# Side-chain substitutions in a minibinder against a Campylobacter DUF5675 protein

A protein surface that mixes exposed backbone, greasy side chains and charged groups poses an awkward chemical problem. Covering the greasy parts is generally favorable, but each polar group buried along the way gives up water and needs a new partner. The site considered here, on a DUF5675 domain-containing protein from Campylobacter, presented that mixture to two helices of a 77-residue minibinder.

Nothing was measured: the structures were predicted, and every binding outcome was inferred from them.

Target sequence: MRIKINRFKNIHDGTIGKLTITDDGKRLFECFTLEPAGADTTERGKDRRIPAGRYQMEWYASPSQKRMCPLLYSELVPKERYILIHPGNFPKDTAGCILVGDGYNAAGVSNSVRTYNSFFKICTGKHIEFIEITNEEGI

Starting binder sequence: MSKLGQALHNVEMISKMNIDEVEVYLKALIYMTKDFSKEEIKKVIKTLKRILKNSEKIPKNSAKVLKELKKYLEKKV

Predicted complex (target, then binder):
Amino acid sequence: MRIKINRFKNIHDGTIGKLTITDDGKRLFECFTLEPAGADTTERGKDRRIPAGRYQMEWYASPSQKRMCPLLYSELVPKERYILIHPGNFPKDTAGCILVGDGYNAAGVSNSVRTYNSFFKICTGKHIEFIEITNEEGI
Amino acid sequence: MSKLGQALHNVEMISKMNIDEVEVYLKALIYMTKDFSKEEIKKVIKTLKRILKNSEKIPKNSAKVLKELKKYLEKKV
């Protein structure tokens, strides 16, 4: 299975994307994502959007999220930055991570806990080849 | 952290969590161990035995997941 996040819209304090899961070219799942706004705003790592590119993932039992979450990493973004996919509706909930929802508006994403639970069920027991993050033009 | 180290961390943290889906968590943990050697599986079993020694102090669903994981892994060694 492959996961793609395509960032397509800036909102106040955030970036909206579309997450898709494919297996053998067939779409199994889709939702929206919320990440921090682009990297030009500060040098503080917690609130910076991670670079577009391909990421590996591992399952991480997060003490703060009280659930297992994907932990994303690459050559440029080490595991020690703890970039997770987890529930949360607003930019303040990101802490540098990737949130999921079934809709979005100018303030964030909606129904994040329910959306995350669906995402988790699709991914459990499956081999995830990579997570690819892309930017649409102008993002 | 190695794949074994991550699996041991996850088992330890799950023992302290209130989880809502036993089957879903069990599938995730089984998958994480699928390519482990018998020696690595024995290390996970050893950790599970230690945790489950005090299973009364563990949330019910988490204890159920860890007991089922231990049972599954014991068949692999």

In the starting model, the binder's first helix lay along the target strand carrying W59, Y60 and A61. Its second helix faced the target helix bearing F120 and K121 and the loop that follows, and both binder helices reached target M68. Each candidate was made from the best design so far and compared with it.

## Y25W

The first candidate put tryptophan in place of binder Y25, which rested against target M68 and F120 from the second helix. The prediction was that, should the binder carry Y25W, its affinity would fall.

The variant could not be placed on the target with confidence, so its contacts were unknown. One plausible reading is that the larger indole did not fit a space that accommodated tyrosine. Y25 was retained.

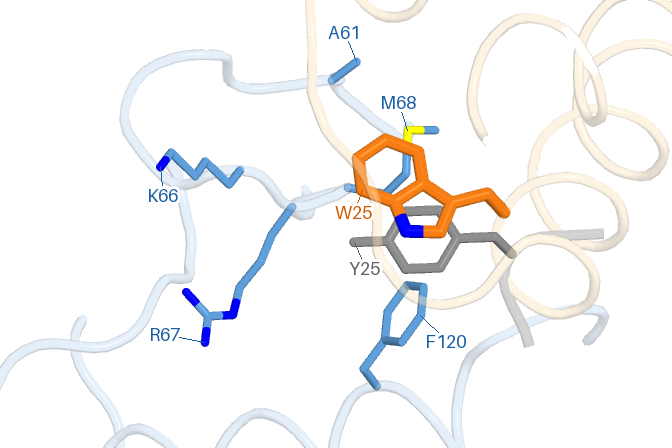
Y25W, with the old side chain in gray, the new one in orange, and target A61, K66, R67, M68 and F120 in blue. These views use one predicted model apiece and draw its polar contacts as dashes; the text goes by what most predictions agree on, which may be fewer bonds.

## H9L

Binder H9, on the first helix, lay against target Y60 and hydrogen-bonded to the backbone of target A61. This candidate replaced it with leucine. Judged against the best design so far, still the starting sequence, the variant's predicted hold was far looser.

No reliable arrangement of the complex emerged. A leucine side chain has neither a flat ring nor a hydrogen-bonding group, so it probably served neither of histidine's roles well. The substitution was dropped.

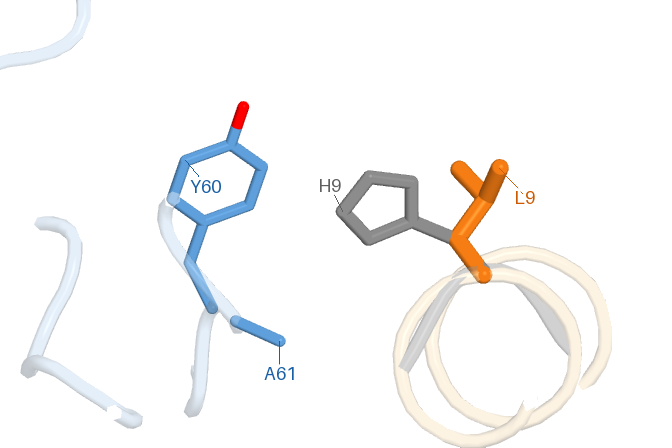
H9L, overlaid on the earlier design's pose, beside target Y60 and A61.

## H9N

Asparagine was next to replace binder H9, the partner of target Y60 and the A61 backbone. Once H9N was introduced, the modelled interaction weakened.

The binding geometry was again uncertain. The penalty was smaller than with leucine, perhaps because an amide can still form hydrogen bonds, although it lacks histidine's ring and reach. H9 stayed.

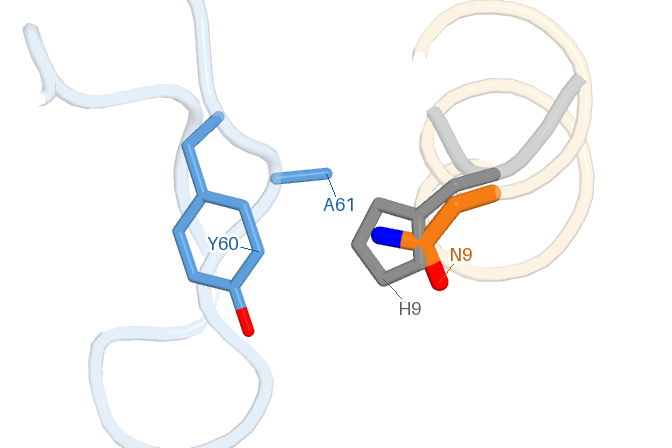
H9N shown with target Y60 and A61.

## H9V

Valine then took the place of the same histidine, opposite target Y60 and A61. With H9V in the binder, affinity was expected to fall steeply.

This model gave no trustworthy contacts either. Valine is short, nonpolar and a relatively poor helix former. Taken together, the replacements suggested that the position needed both polarity and a ring, with the purely aliphatic side chains faring worst. Histidine was kept.

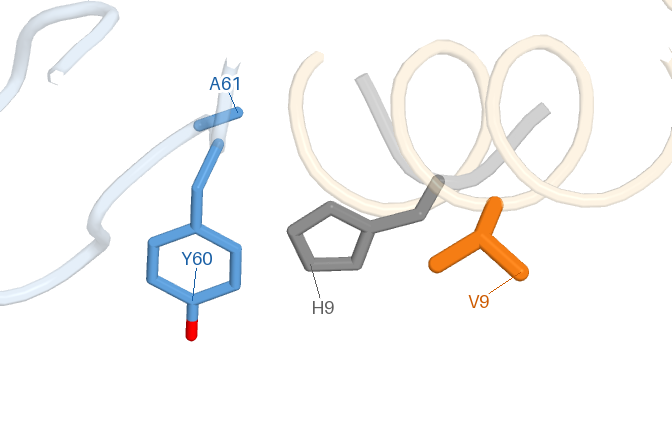
H9V next to target Y60 and A61.

## E21Q

Binder E21, in the loop leading into the second helix, only grazed target K121. Glutamine removed its charge while preserving its shape. Compared with the best design so far, the E21Q variant's computed hold was neither appreciably firmer nor looser.

Q21 settled against target N117, to no evident benefit. The glutamate's charge therefore seemed to contribute little, despite the nearby lysine. The substitution was not carried forward.

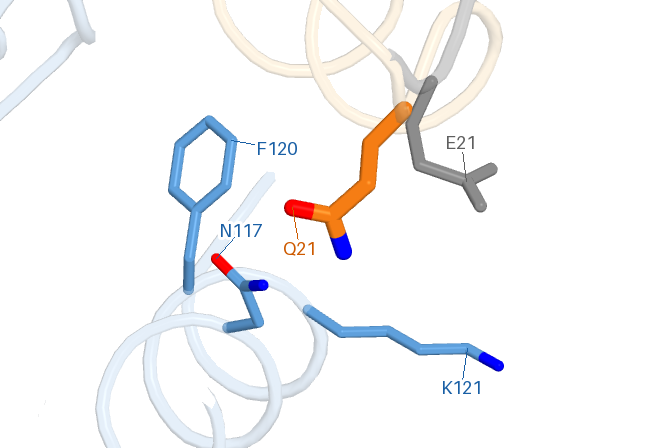
E21Q with target N117, F120 and K121.

## N10Y

On the first helix, binder N10 hydrogen-bonded to the target backbone at W59 and A61 and also sat against A61. This candidate exchanged it for tyrosine. Once N10Y was in place, the predicted interaction weakened.

The complex was too uncertain to read contacts from. Asparagine's compact amide can both donate and accept hydrogen bonds, which suits an exposed strand, whereas tyrosine probably held its hydroxyl too far out to do the same job. N10 remained.

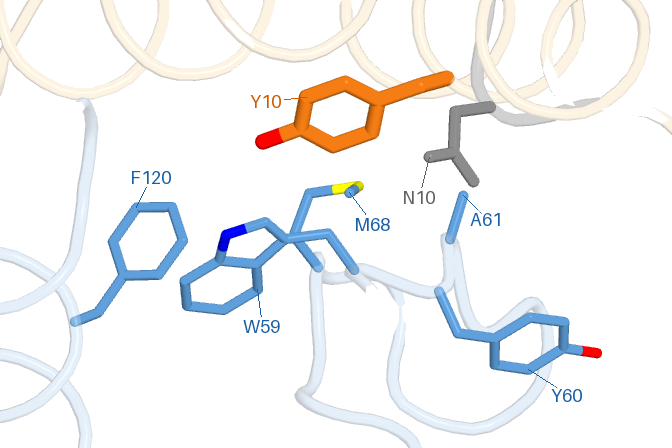
N10Y among target W59, Y60, A61, M68 and F120.

## N10W

Tryptophan was also tried in place of binder N10 and its bonds to the target's W59 and A61 backbone. Should the binder carry N10W, the calculation indicated, its affinity would drop.

As with tyrosine, no dependable placement resulted. Both outcomes were consistent with a close approach between helix and strand that left little room for a ring, though they could not separate crowding from lost hydrogen bonds. The starting design still stood.

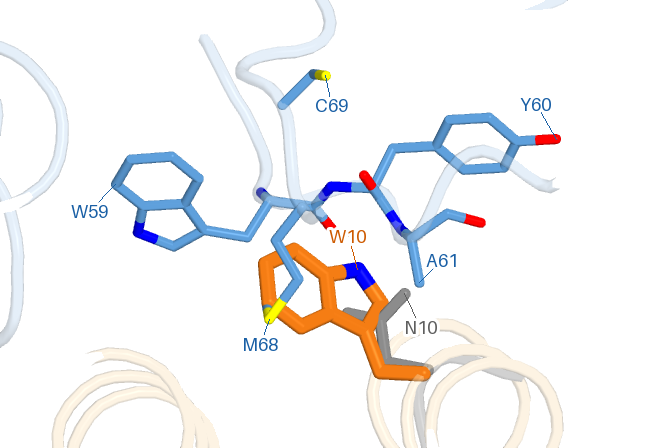
N10W, overlaid on the earlier design's pose, with target W59, Y60, A61, M68 and C69.

## M1T

Threonine replaced the binder's terminal M1, which made a backbone hydrogen bond to target K79. Set beside the best design so far, the M1T variant had about the same predicted hold.

T1 only brushed target K79. Chain ends are often mobile and well hydrated, so the original bond may have been worth little. M1 was left in place.

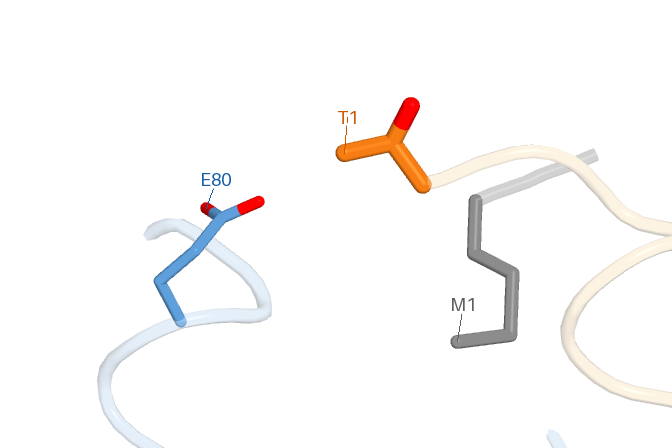
M1T shown with target E80.

## E21F

This candidate returned to binder E21, with its glancing contact to target K121, and installed phenylalanine. Once E21F was introduced, the modelled interaction strengthened.

F21 lay against both N117 and K121 on the target helix. Lysine carries its charge at the end of a long hydrocarbon stem, and a ring can cover that stem. Since glutamine had removed the charge and reached N117 without helping, the broad nonpolar face was the likelier source of the gain. The E21F variant became the best design so far.

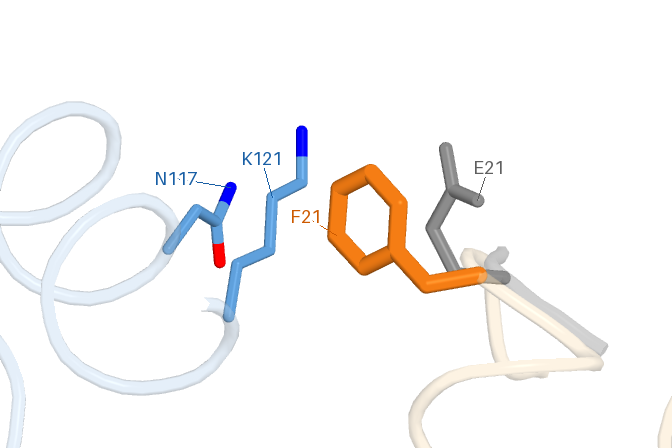
E21F beside target N117 and K121.

## Q6R

Binder Q6, on the first helix, made only faint contact with target E58, W59 and Y60. It was changed to arginine. With Q6R added, the binder's affinity was predicted to rise sharply.

R6 formed a salt bridge with target E58 and pressed against E58 and Y60. Arginine's extra length and positive charge probably let it pair with the carboxylate while lying along the neighboring ring. Q6R was carried forward with E21F.

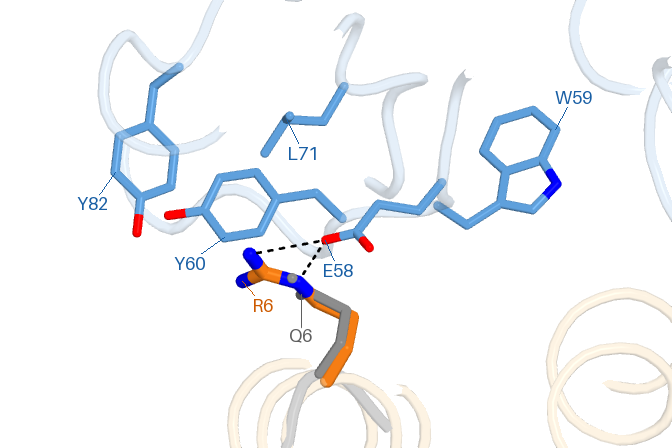
Q6R with target E58, W59, Y60, L71 and Y82.

## M13I

Isoleucine replaced binder M13, a first-helix residue resting on target A61 and P63. Judged against the Q6R/E21F design, the variant's computed hold was essentially unchanged.

I13 touched the same target residues. Elsewhere, binder V24 and A28 gained backbone hydrogen bonds to target T124, while packing was lost between binder M17 and target A61 and between binder A28 and target T124. Either hydrophobic side chain apparently sufficed, and M13 was kept.

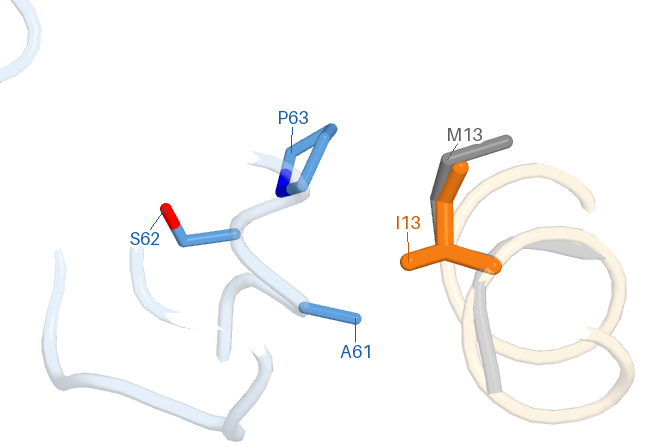
M13I beside target A61, S62 and P63.

## M1W

In the best design so far, binder M1 scarcely reached target K79. This candidate made it a tryptophan. Once M1W was introduced, the predicted interaction weakened.

W1 hydrogen-bonded to target Y82, but binder M13 lost its packing with target A61, and binder M17 with target R67. Given that the small threonine had been tolerated earlier, the bulky ring may have nudged the binder away from more useful contacts. The substitution was discarded.

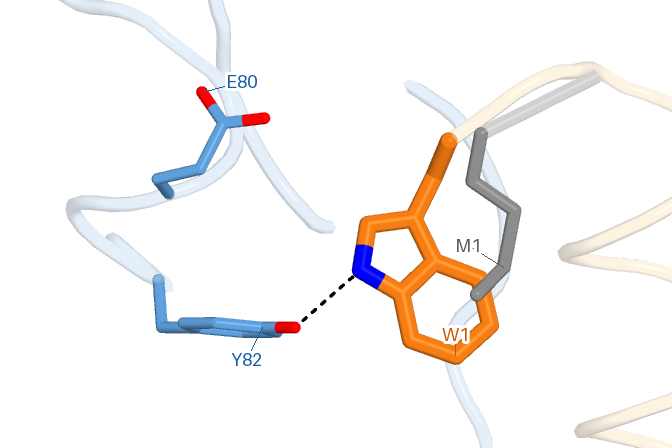
M1W with target E80 and Y82.

## F21I

Binder F21, which covered target N117 and K121, was changed to isoleucine. Were the binder to carry F21I, its affinity was expected to decline.

I21 kept the contact with target K121 but lost N117. New contacts from binder K27 to target T124 and from binder M32 to target W59 did not compensate. Being hydrophobic was apparently not enough to match phenylalanine, whose ring could span neighboring turns of the target helix. F21 stayed.

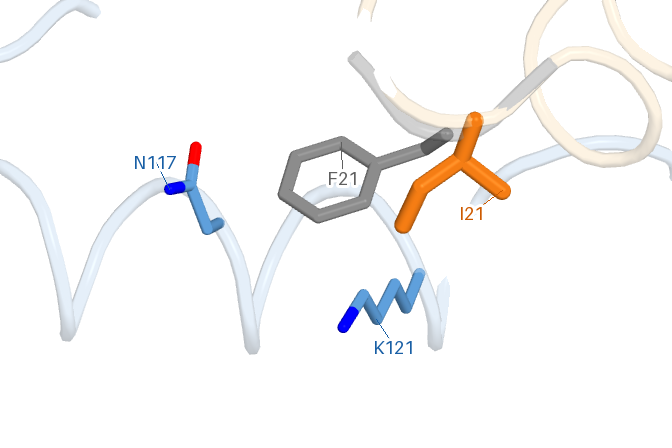
F21I next to target N117 and K121.

## V24E

On the second helix, binder V24 nestled against target F120, K121 and T124. This candidate put glutamate there. Relative to the best design so far, the V24E variant's predicted hold was firmer.

E24 touched the same target residues, while binder F21 now reached target F120 and binder K27 met target T124. Glutamate favors helices more than valine does, and its charge may have suited the nearby target K121, but no salt bridge appeared. A subtle reseating of the helix was also possible, and the contacts did not settle the cause. V24E joined Q6R and E21F.

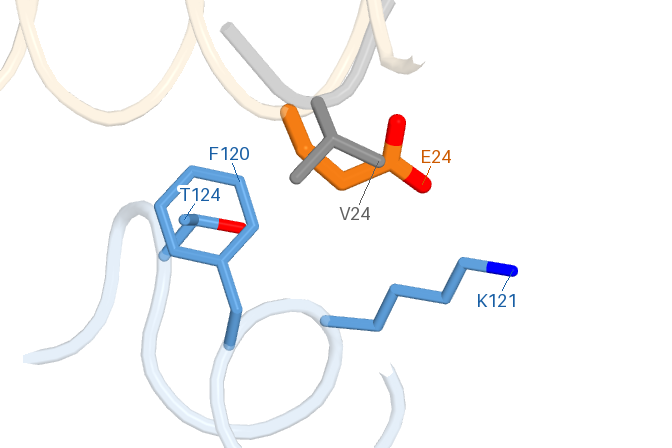
V24E among target F120, K121 and T124.

## M13I in the Q6R/E21F/V24E background

Binder M13, still against target A61 and P63, was again replaced by isoleucine. After the substitution, the modelled interaction persisted much as before.

I13 preserved those contacts, and binder M17 again lost touch with target A61. A similar result in two backgrounds supported the idea that this patch accepted either nonpolar shape. Methionine was retained.

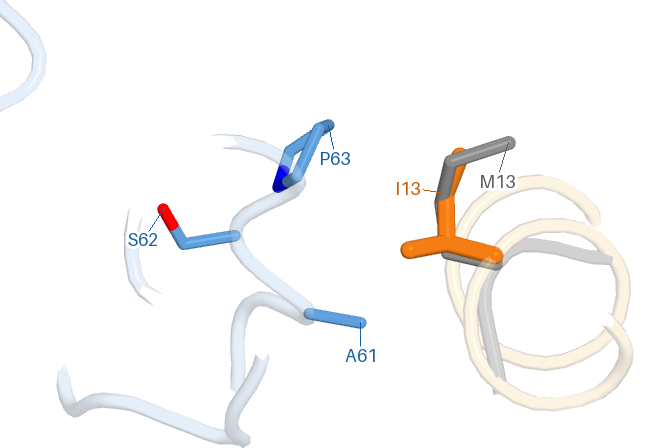
M13I shown with target A61, S62 and P63.

## A28Q

Binder A28, on the second helix, by now sat against target W59 and T124. Glutamine gave it a longer, polar side chain. Should the binder carry A28Q, the prediction ran, its affinity would hold roughly steady.

Q28 hydrogen-bonded to target W59 and the G125 backbone and lay against target W59, M68 and T124, while binder K27 lost its contact with T124. The cost of dehydrating and immobilizing a flexible amide may have cancelled the benefit, a reminder that added contacts need not improve a design. A28 was kept.

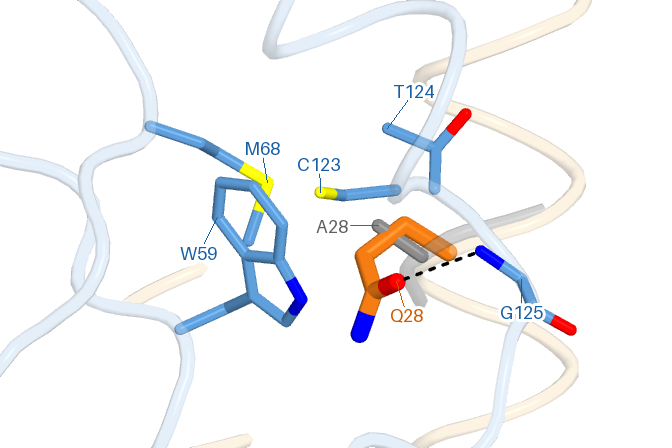
A28Q with target W59, M68, C123, T124 and G125.

## M17W

Tryptophan replaced binder M17, which reached from the loop after the first helix to target A61, K66 and R67. Judged against the best design so far, the M17W variant's computed hold was about equal.

W17 kept those partners and added target S62. The loop position seemed to have room for a large ring but offered no clear reward for it, and the substitution was not adopted.

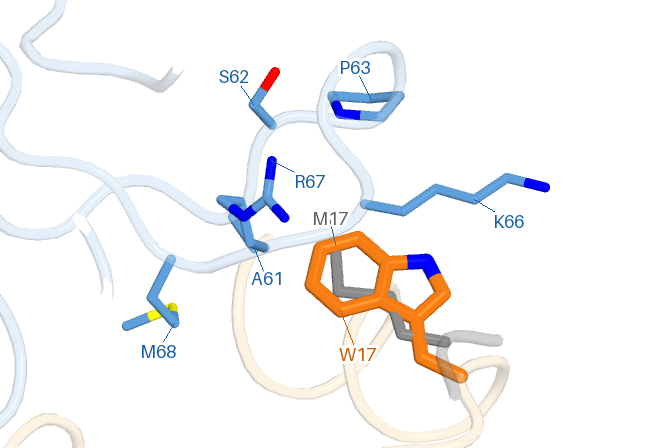
M17W among target A61, S62, P63, K66, R67 and M68.

## The final design and what the target asks of a binder

The best design overall was Q6R/E21F/V24E. It was predicted to bind far better than the starting sequence, and its interface was modelled with confidence.

Final binder sequence: MSKLGRALHNVEMISKMNIDFVEEYLKALIYMTKDFSKEEIKKVIKTLKRILKNSEKIPKNSAKVLKELKKYLEKKV

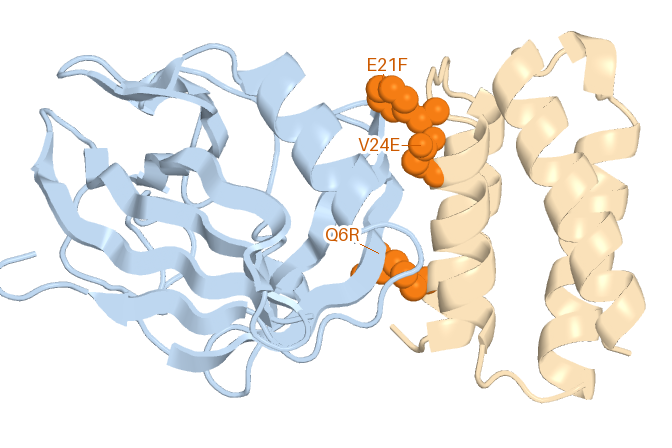
The whole final complex, with the target in pale blue, the binder in pale orange, and the Q6R/E21F/V24E side chains as orange spheres.

Along the target strand from E58 to A61, the predictions favored closely matched polar groups on the binder's first helix. Arginine at position 6 paired with target E58, histidine at 9 met target Y60 and the A61 backbone, and asparagine at 10 bonded to the target backbone at W59 and A61.

Against the target helix, they favored an aromatic ring at binder position 21, glutamate over valine at 24, and tyrosine over tryptophan at 25, where the final model also showed a hydrogen bond to the backbone of target M68. Binder I14 covered target M68, binder M32 covered target W59, and binder Y31 engaged the target loop from G125 to H127, although these positions were never varied.

Binder positions 13, 17 and 28 tolerated the alternatives tried without gaining from them. The changes to avoid, according to the predictions, were replacing H9, especially with an aliphatic residue, putting large rings at position 10, placing tryptophan at 1 or 25, and trading the ring at 21 for a smaller branched side chain.